Supplementary Note: Single-residue edits in a nanobody facing a GIY-YIG domain-containing protein

The most distinctive residue of the site was a glutamate on a target helix, which two short polar side chains of the nanobody held by hydrogen bonds. The target was a GIY-YIG domain-containing protein from Sediminibacterium sp. KACHI17, and the binder was a single-domain antibody (VHH). Structures and binding changes alike were computed by a model; none was measured.

Target sequence: MAYYVYIIQSLSDNSFYKGFTESPLQRLAQHNNKESNFTSKKTPWKLVYVEELVSEKEALIREKNLKKAMVERIESLIMHPKNIINHFQ
Starting nanobody sequence: QVQLQESGGGLVQAGGSLRLSCAASGSISDIQGMGWYRQAPGKLRELVAAITKSGYIDYADSVKGRFTISRDNAKNTVYLQMNSLKAEDTAVYYCNAPAFGGVLLQRYWGQGTQVTVSS

This is the structural model for those sequences.
Amino acid sequence: MAYYVYIIQSLSDNSFYKGFTESPLQRLAQHNNKESNFTSKKTPWKLVYVEELVSEKEALIREKNLKKAMVERIESLIMHPKNIINHFQ
Amino acid sequence: QVQLQESGGGLVQAGGSLRLSCAASGSISDIQGMGWYRQAPGKLRELVAAITKSGYIDYADSVKGRFTISRDNAKNTVYLQMNSLKAEDTAVYYCNAPAFGGVLLQRYWGQGTQVTVSS
């Protein structure tokens, strides 16, 4: 079972949201269908970053660290080779 | 759809300079950043320099102080000025641009341009 941390960006105000999931595309669709209270006011969202982790525990740790990241770090991650977003075409 | 065209590669003596260009065309309004990667024979592709959508610039440690990335937004072009070239800079240099195709970010690549630094 694969675990992913992800970052989505709001098309309405360019803000970022960070989470983890077993299914990045399904989770993105849930956000855009307003199935999450926190993100429903800023739809639509776009997926900008995906990173695979070996366990749920490691995904939670990574998610916590990403939530502390400044915007310039997030923008650098989007460019980084560890971003496997192309695997989710 | 984004297309990236590199130019400016070639053969240069150590200590010399080259300027690479990467022009973007197609659906360019969706571009979120542009950068340069390089790959030497038998090695993994590595990030050299990137400029993000907001203008933040990141360099690999091995090129800091020698290479400069810049962007001309009117021409949708990024440049890599490479000074004080060394033999270890020999590689194929690839332009890269993440851009949206709908709600998913896609990474677009150029065909690559060869840089060869002779001693």

Residues were numbered sequentially along each chain. The glutamate was Glu75 of the target, hydrogen-bonded by Thr52 and Ser54 in the nanobody's CDR2, while Tyr56 lay against the target's Glu72. CDR3 supplied most of the remaining interface. Its Pro98 met Ile78 and Met79 on the same target helix, Phe100 covered Lys46 and Val48 on a strand, and Val103 and Leu105 paired backbone to backbone with the strand residue Leu47. Arg107 reached the target backbone at Ile78 and Met79. From the framework, Tyr37 hydrogen-bonded to the backbone of Met79. Each round below made one edit in the nanobody and compared it with the parent sequence, the best design up to that point.

1. The first round made the edit p.Leu105Thr in CDR3. Leu105 paired through its backbone with the target's Leu47, and its side chain rested against Val48 and Ile85. The edited design ranked lower, and the parent sequence stayed as it was. The model gave no reliable placement for the variant, so its new contacts could not be read. The smaller, more polar threonine was probably a poor substitute for leucine beside two nonpolar residues.

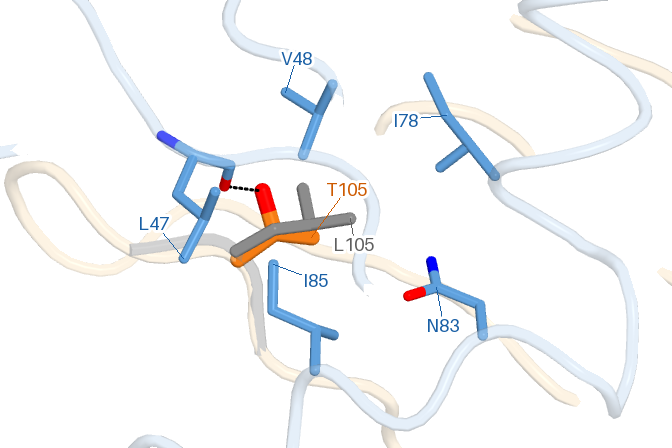
Close-up of p.Leu105Thr, with the old side chain in gray, the new one in orange and the target's Leu47, Val48, Ile78, Asn83 and Ile85 in blue. Each close-up shows one of several predicted models, with close polar atoms joined by dashes; the text goes by what most predictions agree on, which may be fewer bonds.

2. In CDR2, the edit p.Tyr56Asn replaced a tyrosine that lay against the target's Glu72, on a helix. Computed binding was essentially unchanged, and the parent sequence was kept. Asn56 still touched Glu72, and the nanobody's Arg107 exchanged a hydrogen bond to the backbone of Ile78 for one to the backbone of Asn83. The aromatic ring therefore seemed to contribute little at this position.

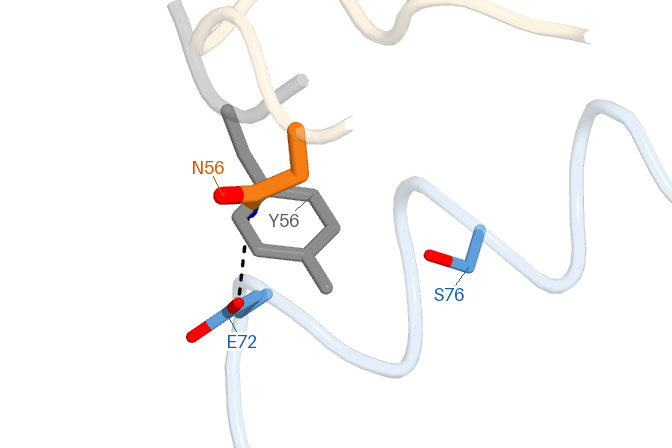
Close-up of p.Tyr56Asn with the target's Glu72 and Ser76.

3. The edit p.Leu105Pro returned to the CDR3 residue that paired with Leu47 and contacted Val48 and Ile85 of the target. It was predicted to bind more weakly than the parent sequence, which was retained. Again the model did not settle on a trustworthy pose. Proline is nonpolar but has no backbone N-H to offer, which may have been costly where the backbone took part in pairing.

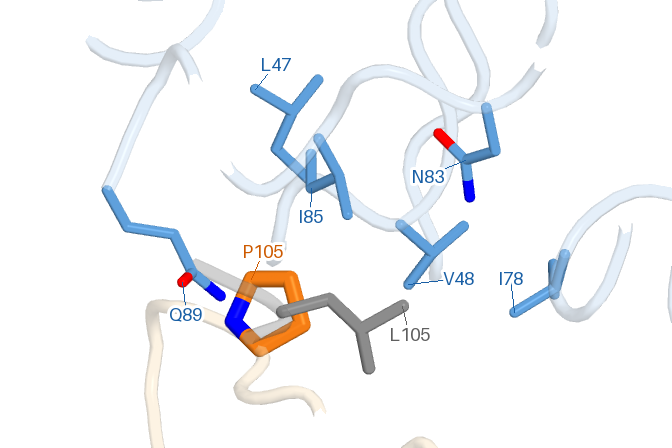
Close-up of p.Leu105Pro with the target's Leu47, Val48, Ile78, Asn83, Ile85 and Gln89.

4. Tyr56, the CDR2 neighbor of the target's Glu72, was next changed by p.Tyr56Phe, which removed only the hydroxyl group. The variant ranked level with the parent sequence and was not carried forward. Phe56 kept the contact with Glu72 and added one with Ser76 on the same helix. The hydroxyl made no recorded hydrogen bond to the target, which fits its loss having no visible effect.

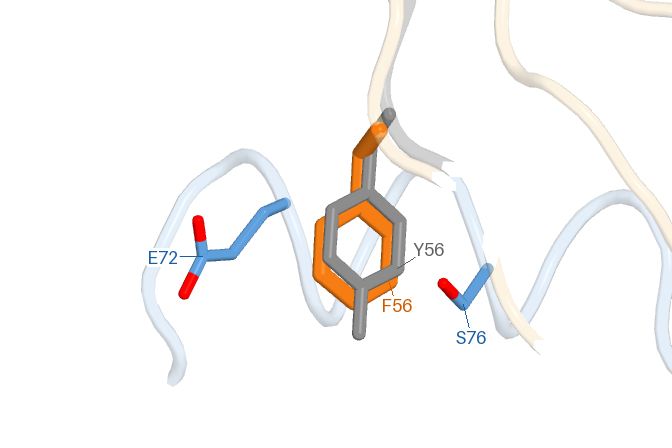
Close-up of p.Tyr56Phe with the target's Glu72 and Ser76.

5. The edit p.Thr52Lys placed a long, positively charged side chain in CDR2, where Thr52 had touched the target's Glu75 and hydrogen-bonded to it. Computed binding went down, and the parent sequence stood. No dependable pose was obtained, so whether the lysine met the glutamate remained unknown. Opposite charges alone would have suggested a gain; the greater bulk of lysine may have been harder to accommodate.

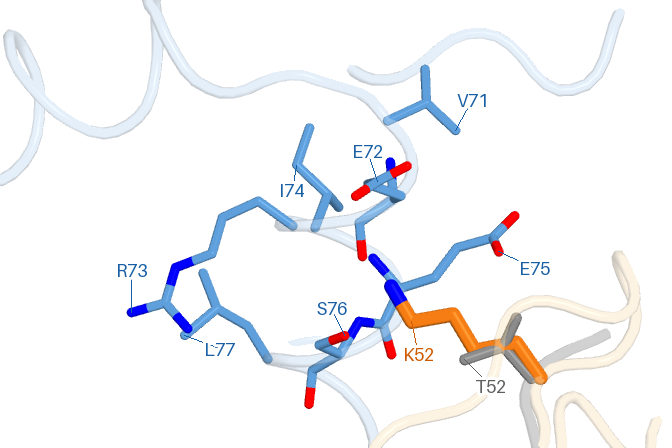
Close-up of p.Thr52Lys, laid onto the earlier design's pose, with the target's Val71, Glu72, Arg73, Ile74, Glu75, Ser76 and Leu77.

6. In CDR3, p.Val103Leu enlarged a side chain that touched the target's helix residue Leu28, at a position whose backbone paired with Leu47. The variant ranked neither higher nor lower in any meaningful way, so the parent sequence did not change. Leu103 preserved the backbone pairing but lost the contact with Leu28, while the nanobody's Leu104 picked up one with Gln89. The side-chain contact with Leu28 thus appeared dispensable.

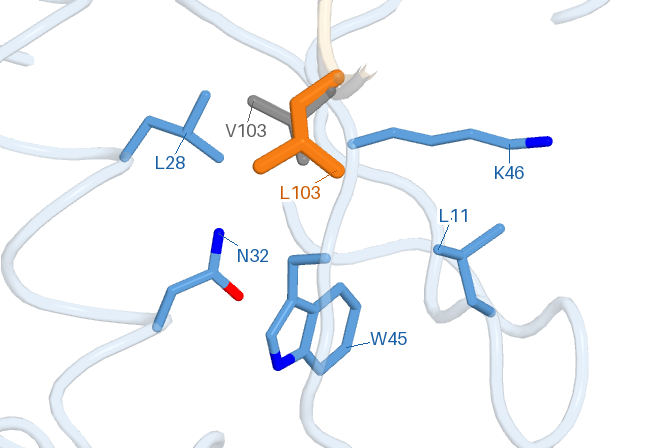
Close-up of p.Val103Leu with the target's Leu11, Leu28, Asn32, Trp45 and Lys46.

7. The edit p.Leu105Met exchanged one nonpolar side chain for another at the CDR3 position that paired with Leu47 and lay against Val48 and Ile85 of the target. Predicted binding held steady, and the edit was not adopted. Met105 kept the pairing and the contact with Val48, and met Ile78 instead of Ile85. Arg107 again moved a hydrogen bond from the backbone of Ile78 to that of Asn83. Methionine's similar size and nonpolar character probably explained the tolerance.

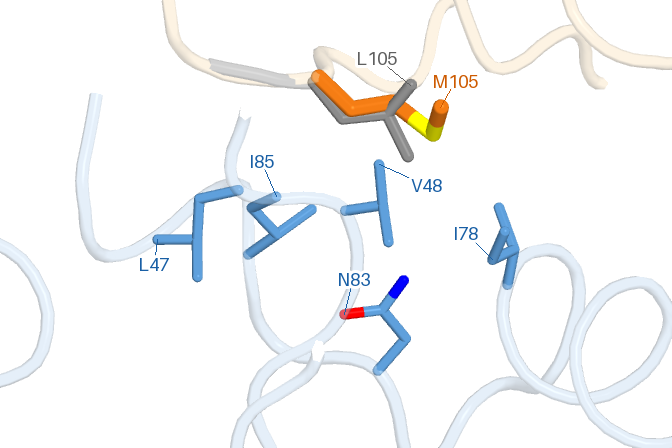
Close-up of p.Leu105Met with the target's Leu47, Val48, Ile78, Asn83 and Ile85.

8. The edit p.Leu104Val shortened a CDR3 side chain that had touched Leu25, on a target helix, and Leu47, on a strand. The variant ranked far higher and became the new parent sequence, so Val104 was carried forward. It kept Leu47, gave up Leu25 and gained Ile85. Arg107 made the same exchange of hydrogen bonds seen with p.Tyr56Asn and p.Leu105Met, neither of which altered the ranking, so that shift alone was an unlikely cause. The smaller side chain may simply have fitted better.

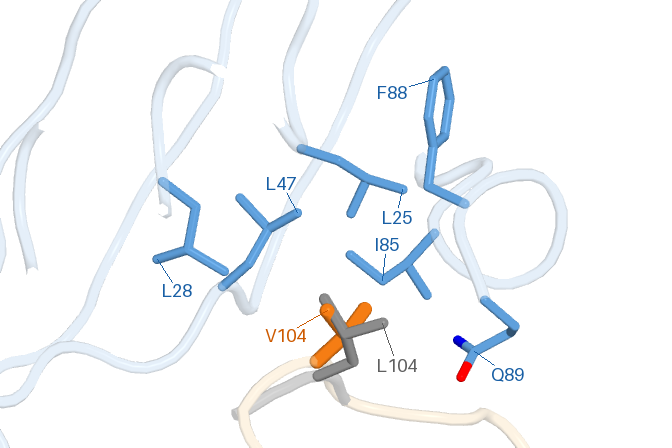
Close-up of p.Leu104Val with the target's Leu25, Leu28, Leu47, Ile85, Phe88 and Gln89.

9. With Val104 in place, p.Ser54Arg altered the CDR2 serine that hydrogen-bonded to the target's Glu75. The edited design was predicted to bind more weakly, and the parent sequence was kept. Arg54 did form a salt bridge with Glu75 and lay against it, so the recorded contacts did not account for the loss. As with p.Thr52Lys, the sheer size of the new side chain was a possible, unproven reason.

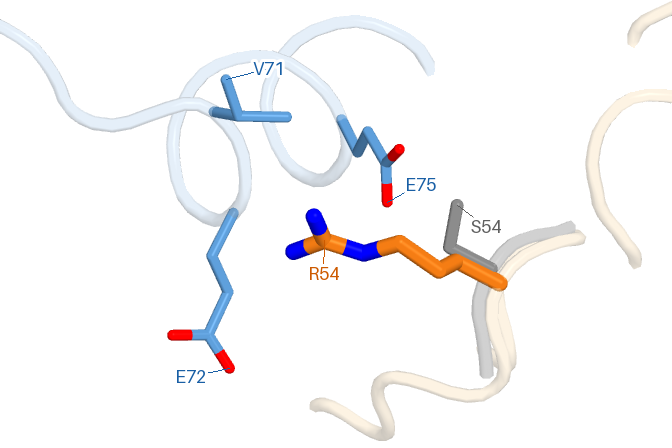
Close-up of p.Ser54Arg with the target's Val71, Glu72 and Glu75.

10. The edit p.Val103Trp put a large aromatic residue in CDR3 where valine had touched the target's Leu28 and paired through its backbone with Leu47. No real change in rank followed, and valine remained in the parent sequence. Trp103 retained the pairing and exchanged Leu28 for Leu11, Pro44 and Lys46. The added contacts brought no predicted benefit; the preserved backbone pairing may explain why so large a residue was tolerated.

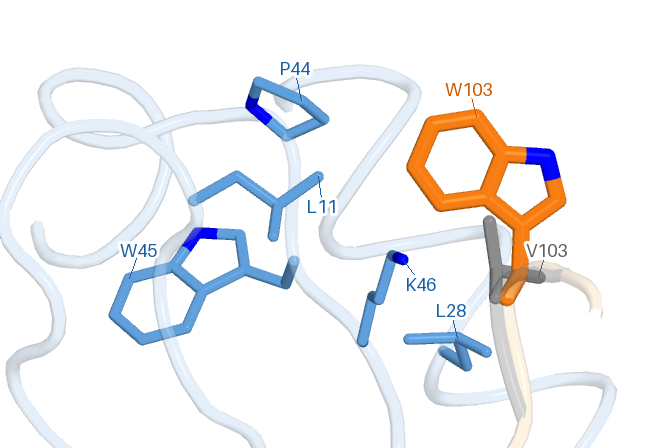
Close-up of p.Val103Trp with the target's Leu11, Leu28, Pro44, Trp45 and Lys46.

11. The edit p.Asn96Thr fell near the start of CDR3, where Asn96 made only marginal contact with the target's Met79. Computed binding went up, and Thr96 joined Val104 in the parent sequence. The threonine's contact with Met79 was just as slight, and no other contact was recorded as changing. The interface therefore offered no explanation for the improvement.

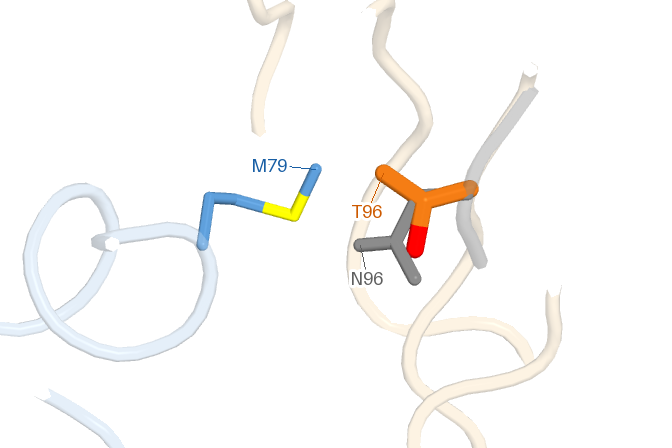
Close-up of p.Asn96Thr with the target's Met79.

12. The edit p.Pro98His replaced a CDR3 proline that covered Ile78 and Met79 on a target helix. The variant ranked far lower, leaving the parent sequence unchanged. His98 still touched Met79 and hydrogen-bonded to the backbone of Ile78, but Leu105 lost its backbone hydrogen bond to Gln89, and Arg107 lost its hydrogen bond to the backbone of Asn83 and its contact with Ile85. A polar ring was probably less suited than proline to this nonpolar patch.

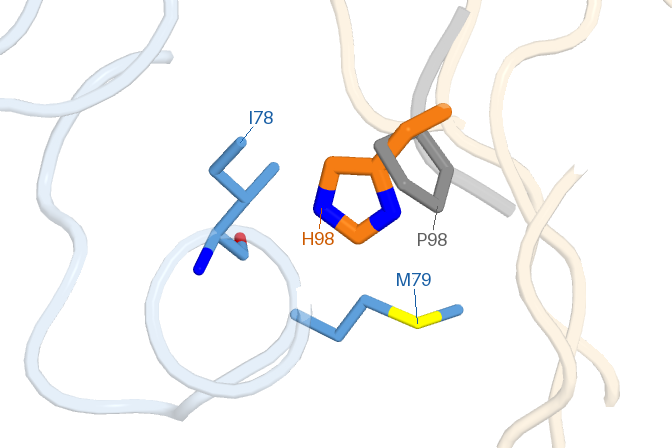
Close-up of p.Pro98His with the target's Ile78 and Met79.

13. The edit p.Phe100Arg removed the CDR3 aromatic ring that lay over the target's strand residues Lys46 and Val48. It was predicted to bind much more weakly and was not kept. Arg100 touched Leu11 and Lys46 and hydrogen-bonded to Asn14, but lost Val48. Arg107 also dropped its hydrogen bond to the backbone of Asn83 and regained one to that of Ile78. Loss of the ring, with a positive charge set beside the positively charged Lys46, was the likely problem.

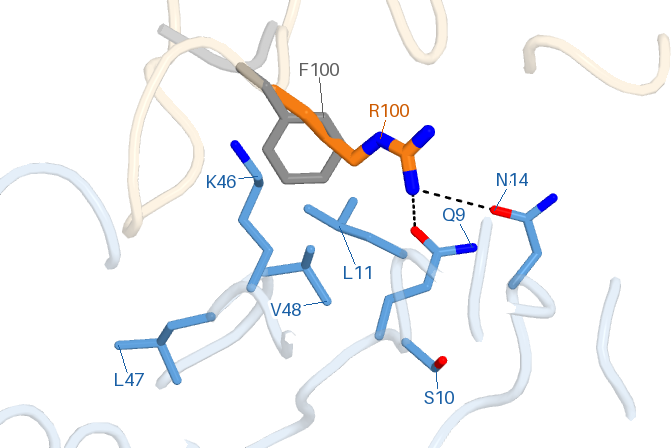
Close-up of p.Phe100Arg with the target's Gln9, Ser10, Leu11, Asn14, Lys46, Leu47 and Val48.

14. Pro98, which covered Ile78 and Met79 of the target, was changed again by p.Pro98Asp. Computed binding fell sharply, and proline stayed. Asp98 made only faint contact with the two target residues. Elsewhere, the nanobody's Asp58 gained a hydrogen bond to Ser76, while Arg107 lost those to the backbones of His80 and Asn83 and gained one to that of Ile78. A charged side chain probably suited this nonpolar patch poorly.

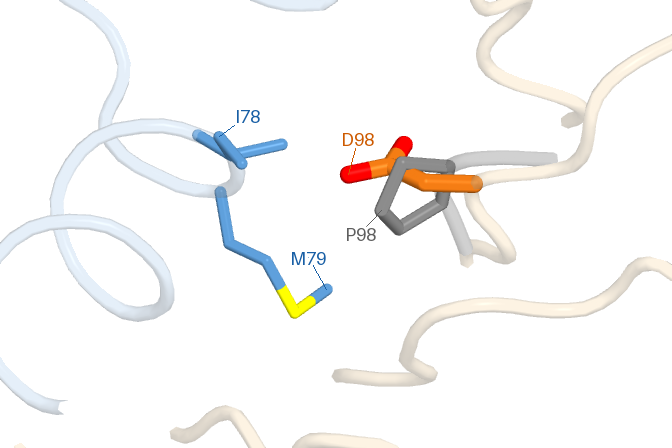
Close-up of p.Pro98Asp with the target's Ile78 and Met79.

15. The edit p.Val103Leu was repeated, now alongside Thr96 and Val104. As before, Val103 touched the target's Leu28 and paired with Leu47 through its backbone. This time the variant ranked higher and became the parent sequence, with Leu103 carried forward. The pairing persisted and the Leu28 contact was again lost, while Ser54 gained a backbone hydrogen bond to Glu75. Why the same edit had made no difference in the starting design was not clear from the contacts.

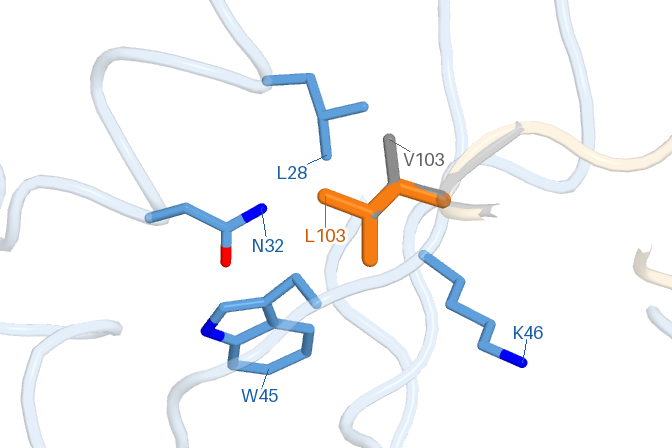
Close-up of p.Val103Leu with the target's Leu28, Asn32, Trp45 and Lys46.

16. The edit p.Arg107Gly stripped the side chain from a CDR3 arginine that hydrogen-bonded to the backbones of the target's Met79, His80 and Asn83 and touched Ile85 and Asn86. The variant was predicted to bind far more weakly, and arginine was retained. Only the backbone hydrogen bond from position 107 to Asn86 survived, and Ser54 lost its backbone hydrogen bond to Glu75. Glycine has no side chain with which to replace the arginine's contacts, the probable main cause.

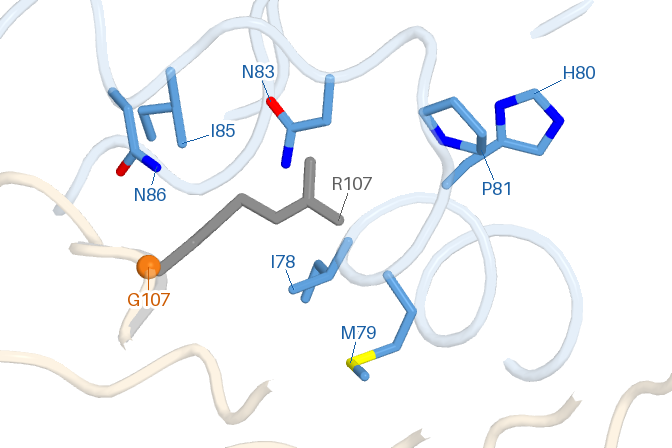
Close-up of p.Arg107Gly with the target's Ile78, Met79, His80, Pro81, Asn83, Ile85 and Asn86.

17. The edit p.Phe100Ile kept a nonpolar residue in CDR3 but removed the ring that had covered Lys46 and Val48 of the target. It ranked lower, though without the steep fall of p.Phe100Arg, and the parent sequence was unchanged. Ile100 held on to Lys46 and lost Val48, while Leu105 gained a contact with Ile78. The smaller, non-aromatic side chain probably covered the strand less well.

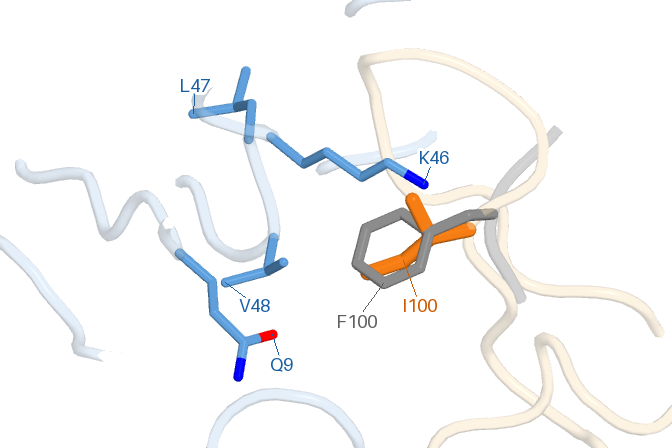
Close-up of p.Phe100Ile with the target's Gln9, Lys46, Leu47 and Val48.

18. The edit p.Thr96Ile replaced the threonine that just grazed the target's Met79. Predicted binding did not shift appreciably, so Thr96 stayed. Ile96 made the same slight contact. Around it, Leu105 gained Ile78, and Arg107 gained Met79 and Asn83 but lost Asn86, while Ser54 lost its backbone hydrogen bond to Glu75. These small gains and losses may have offset one another.

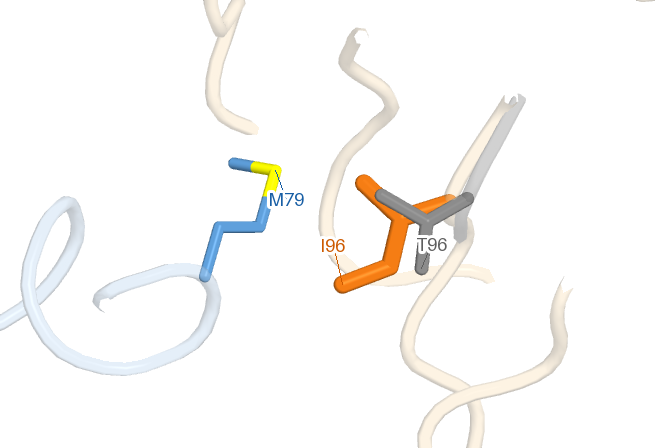
Close-up of p.Thr96Ile with the target's Met79.

19. The edit p.Leu105Asn put a polar amide where Leu105 touched Val48 and Ile85 of the target, paired with Leu47 and made a backbone hydrogen bond to Gln89. The variant ranked far lower and was not adopted. No credible pose emerged, so the fate of those contacts was unknown. A polar side chain was probably unfavorable between nonpolar neighbors, in line with the threonine result.

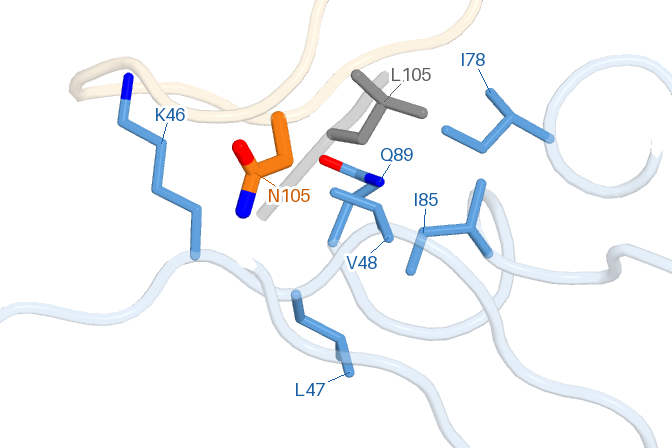
Close-up of p.Leu105Asn, laid onto the earlier design's pose, with the target's Lys46, Leu47, Val48, Ile78, Ile85 and Gln89.

The best design overall was therefore the parent sequence left by round 15, which carried p.Asn96Thr, p.Val103Leu and p.Leu104Val and ranked far above the starting nanobody.

Final nanobody sequence: QVQLQESGGGLVQAGGSLRLSCAASGSISDIQGMGWYRQAPGKLRELVAAITKSGYIDYADSVKGRFTISRDNAKNTVYLQMNSLKAEDTAVYYCTAPAFGGLVLQRYWGQGTQVTVSS

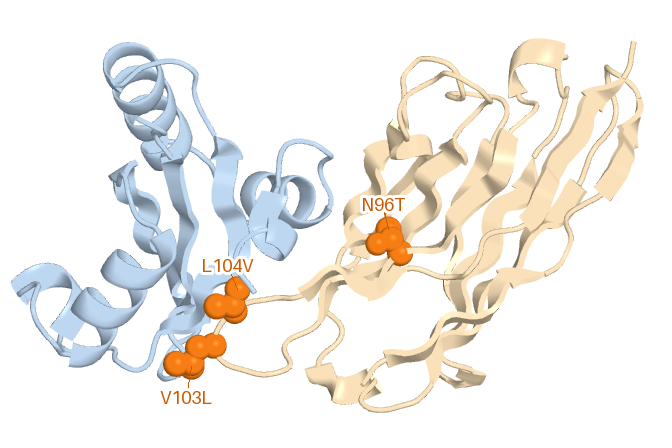
The whole final complex, with the target in pale blue, the binder in pale orange and the side chains that differ from the start as orange spheres.

Taken together, the predictions favored a binder whose CDR3 set nonpolar side chains against the target's strand and helices. Position 105 called for a nonpolar residue of leucine's or methionine's size, able to pair with Leu47; threonine, asparagine and proline were all disfavored. Position 98 favored proline against Ile78 and Met79, and both polar replacements were costly. Position 100 favored phenylalanine over Lys46 and Val48: isoleucine was worse and arginine much worse. At position 104, valine was strongly preferred to leucine. Position 107 needed arginine's side chain to reach the target backbone around Met79, His80 and Asn83, at least as judged against glycine, the only alternative tried.

Other positions were more permissive. Position 103 accepted valine, leucine or tryptophan, all of which preserved the pairing with Leu47, and leucine's advantage appeared only after positions 96 and 104 had changed. Threonine was favored over asparagine at position 96, for reasons the contacts did not show, and isoleucine matched it. Position 56 tolerated tyrosine, phenylalanine and asparagine beside Glu72. Facing Glu75, the short polar residues Thr52 and Ser54 were preferred to long basic ones, even though arginine at position 54 formed a salt bridge. The predictions thus advised against adding positive charge there on the strength of charge matching alone, and against placing polar or charged side chains on the nonpolar patches under CDR3.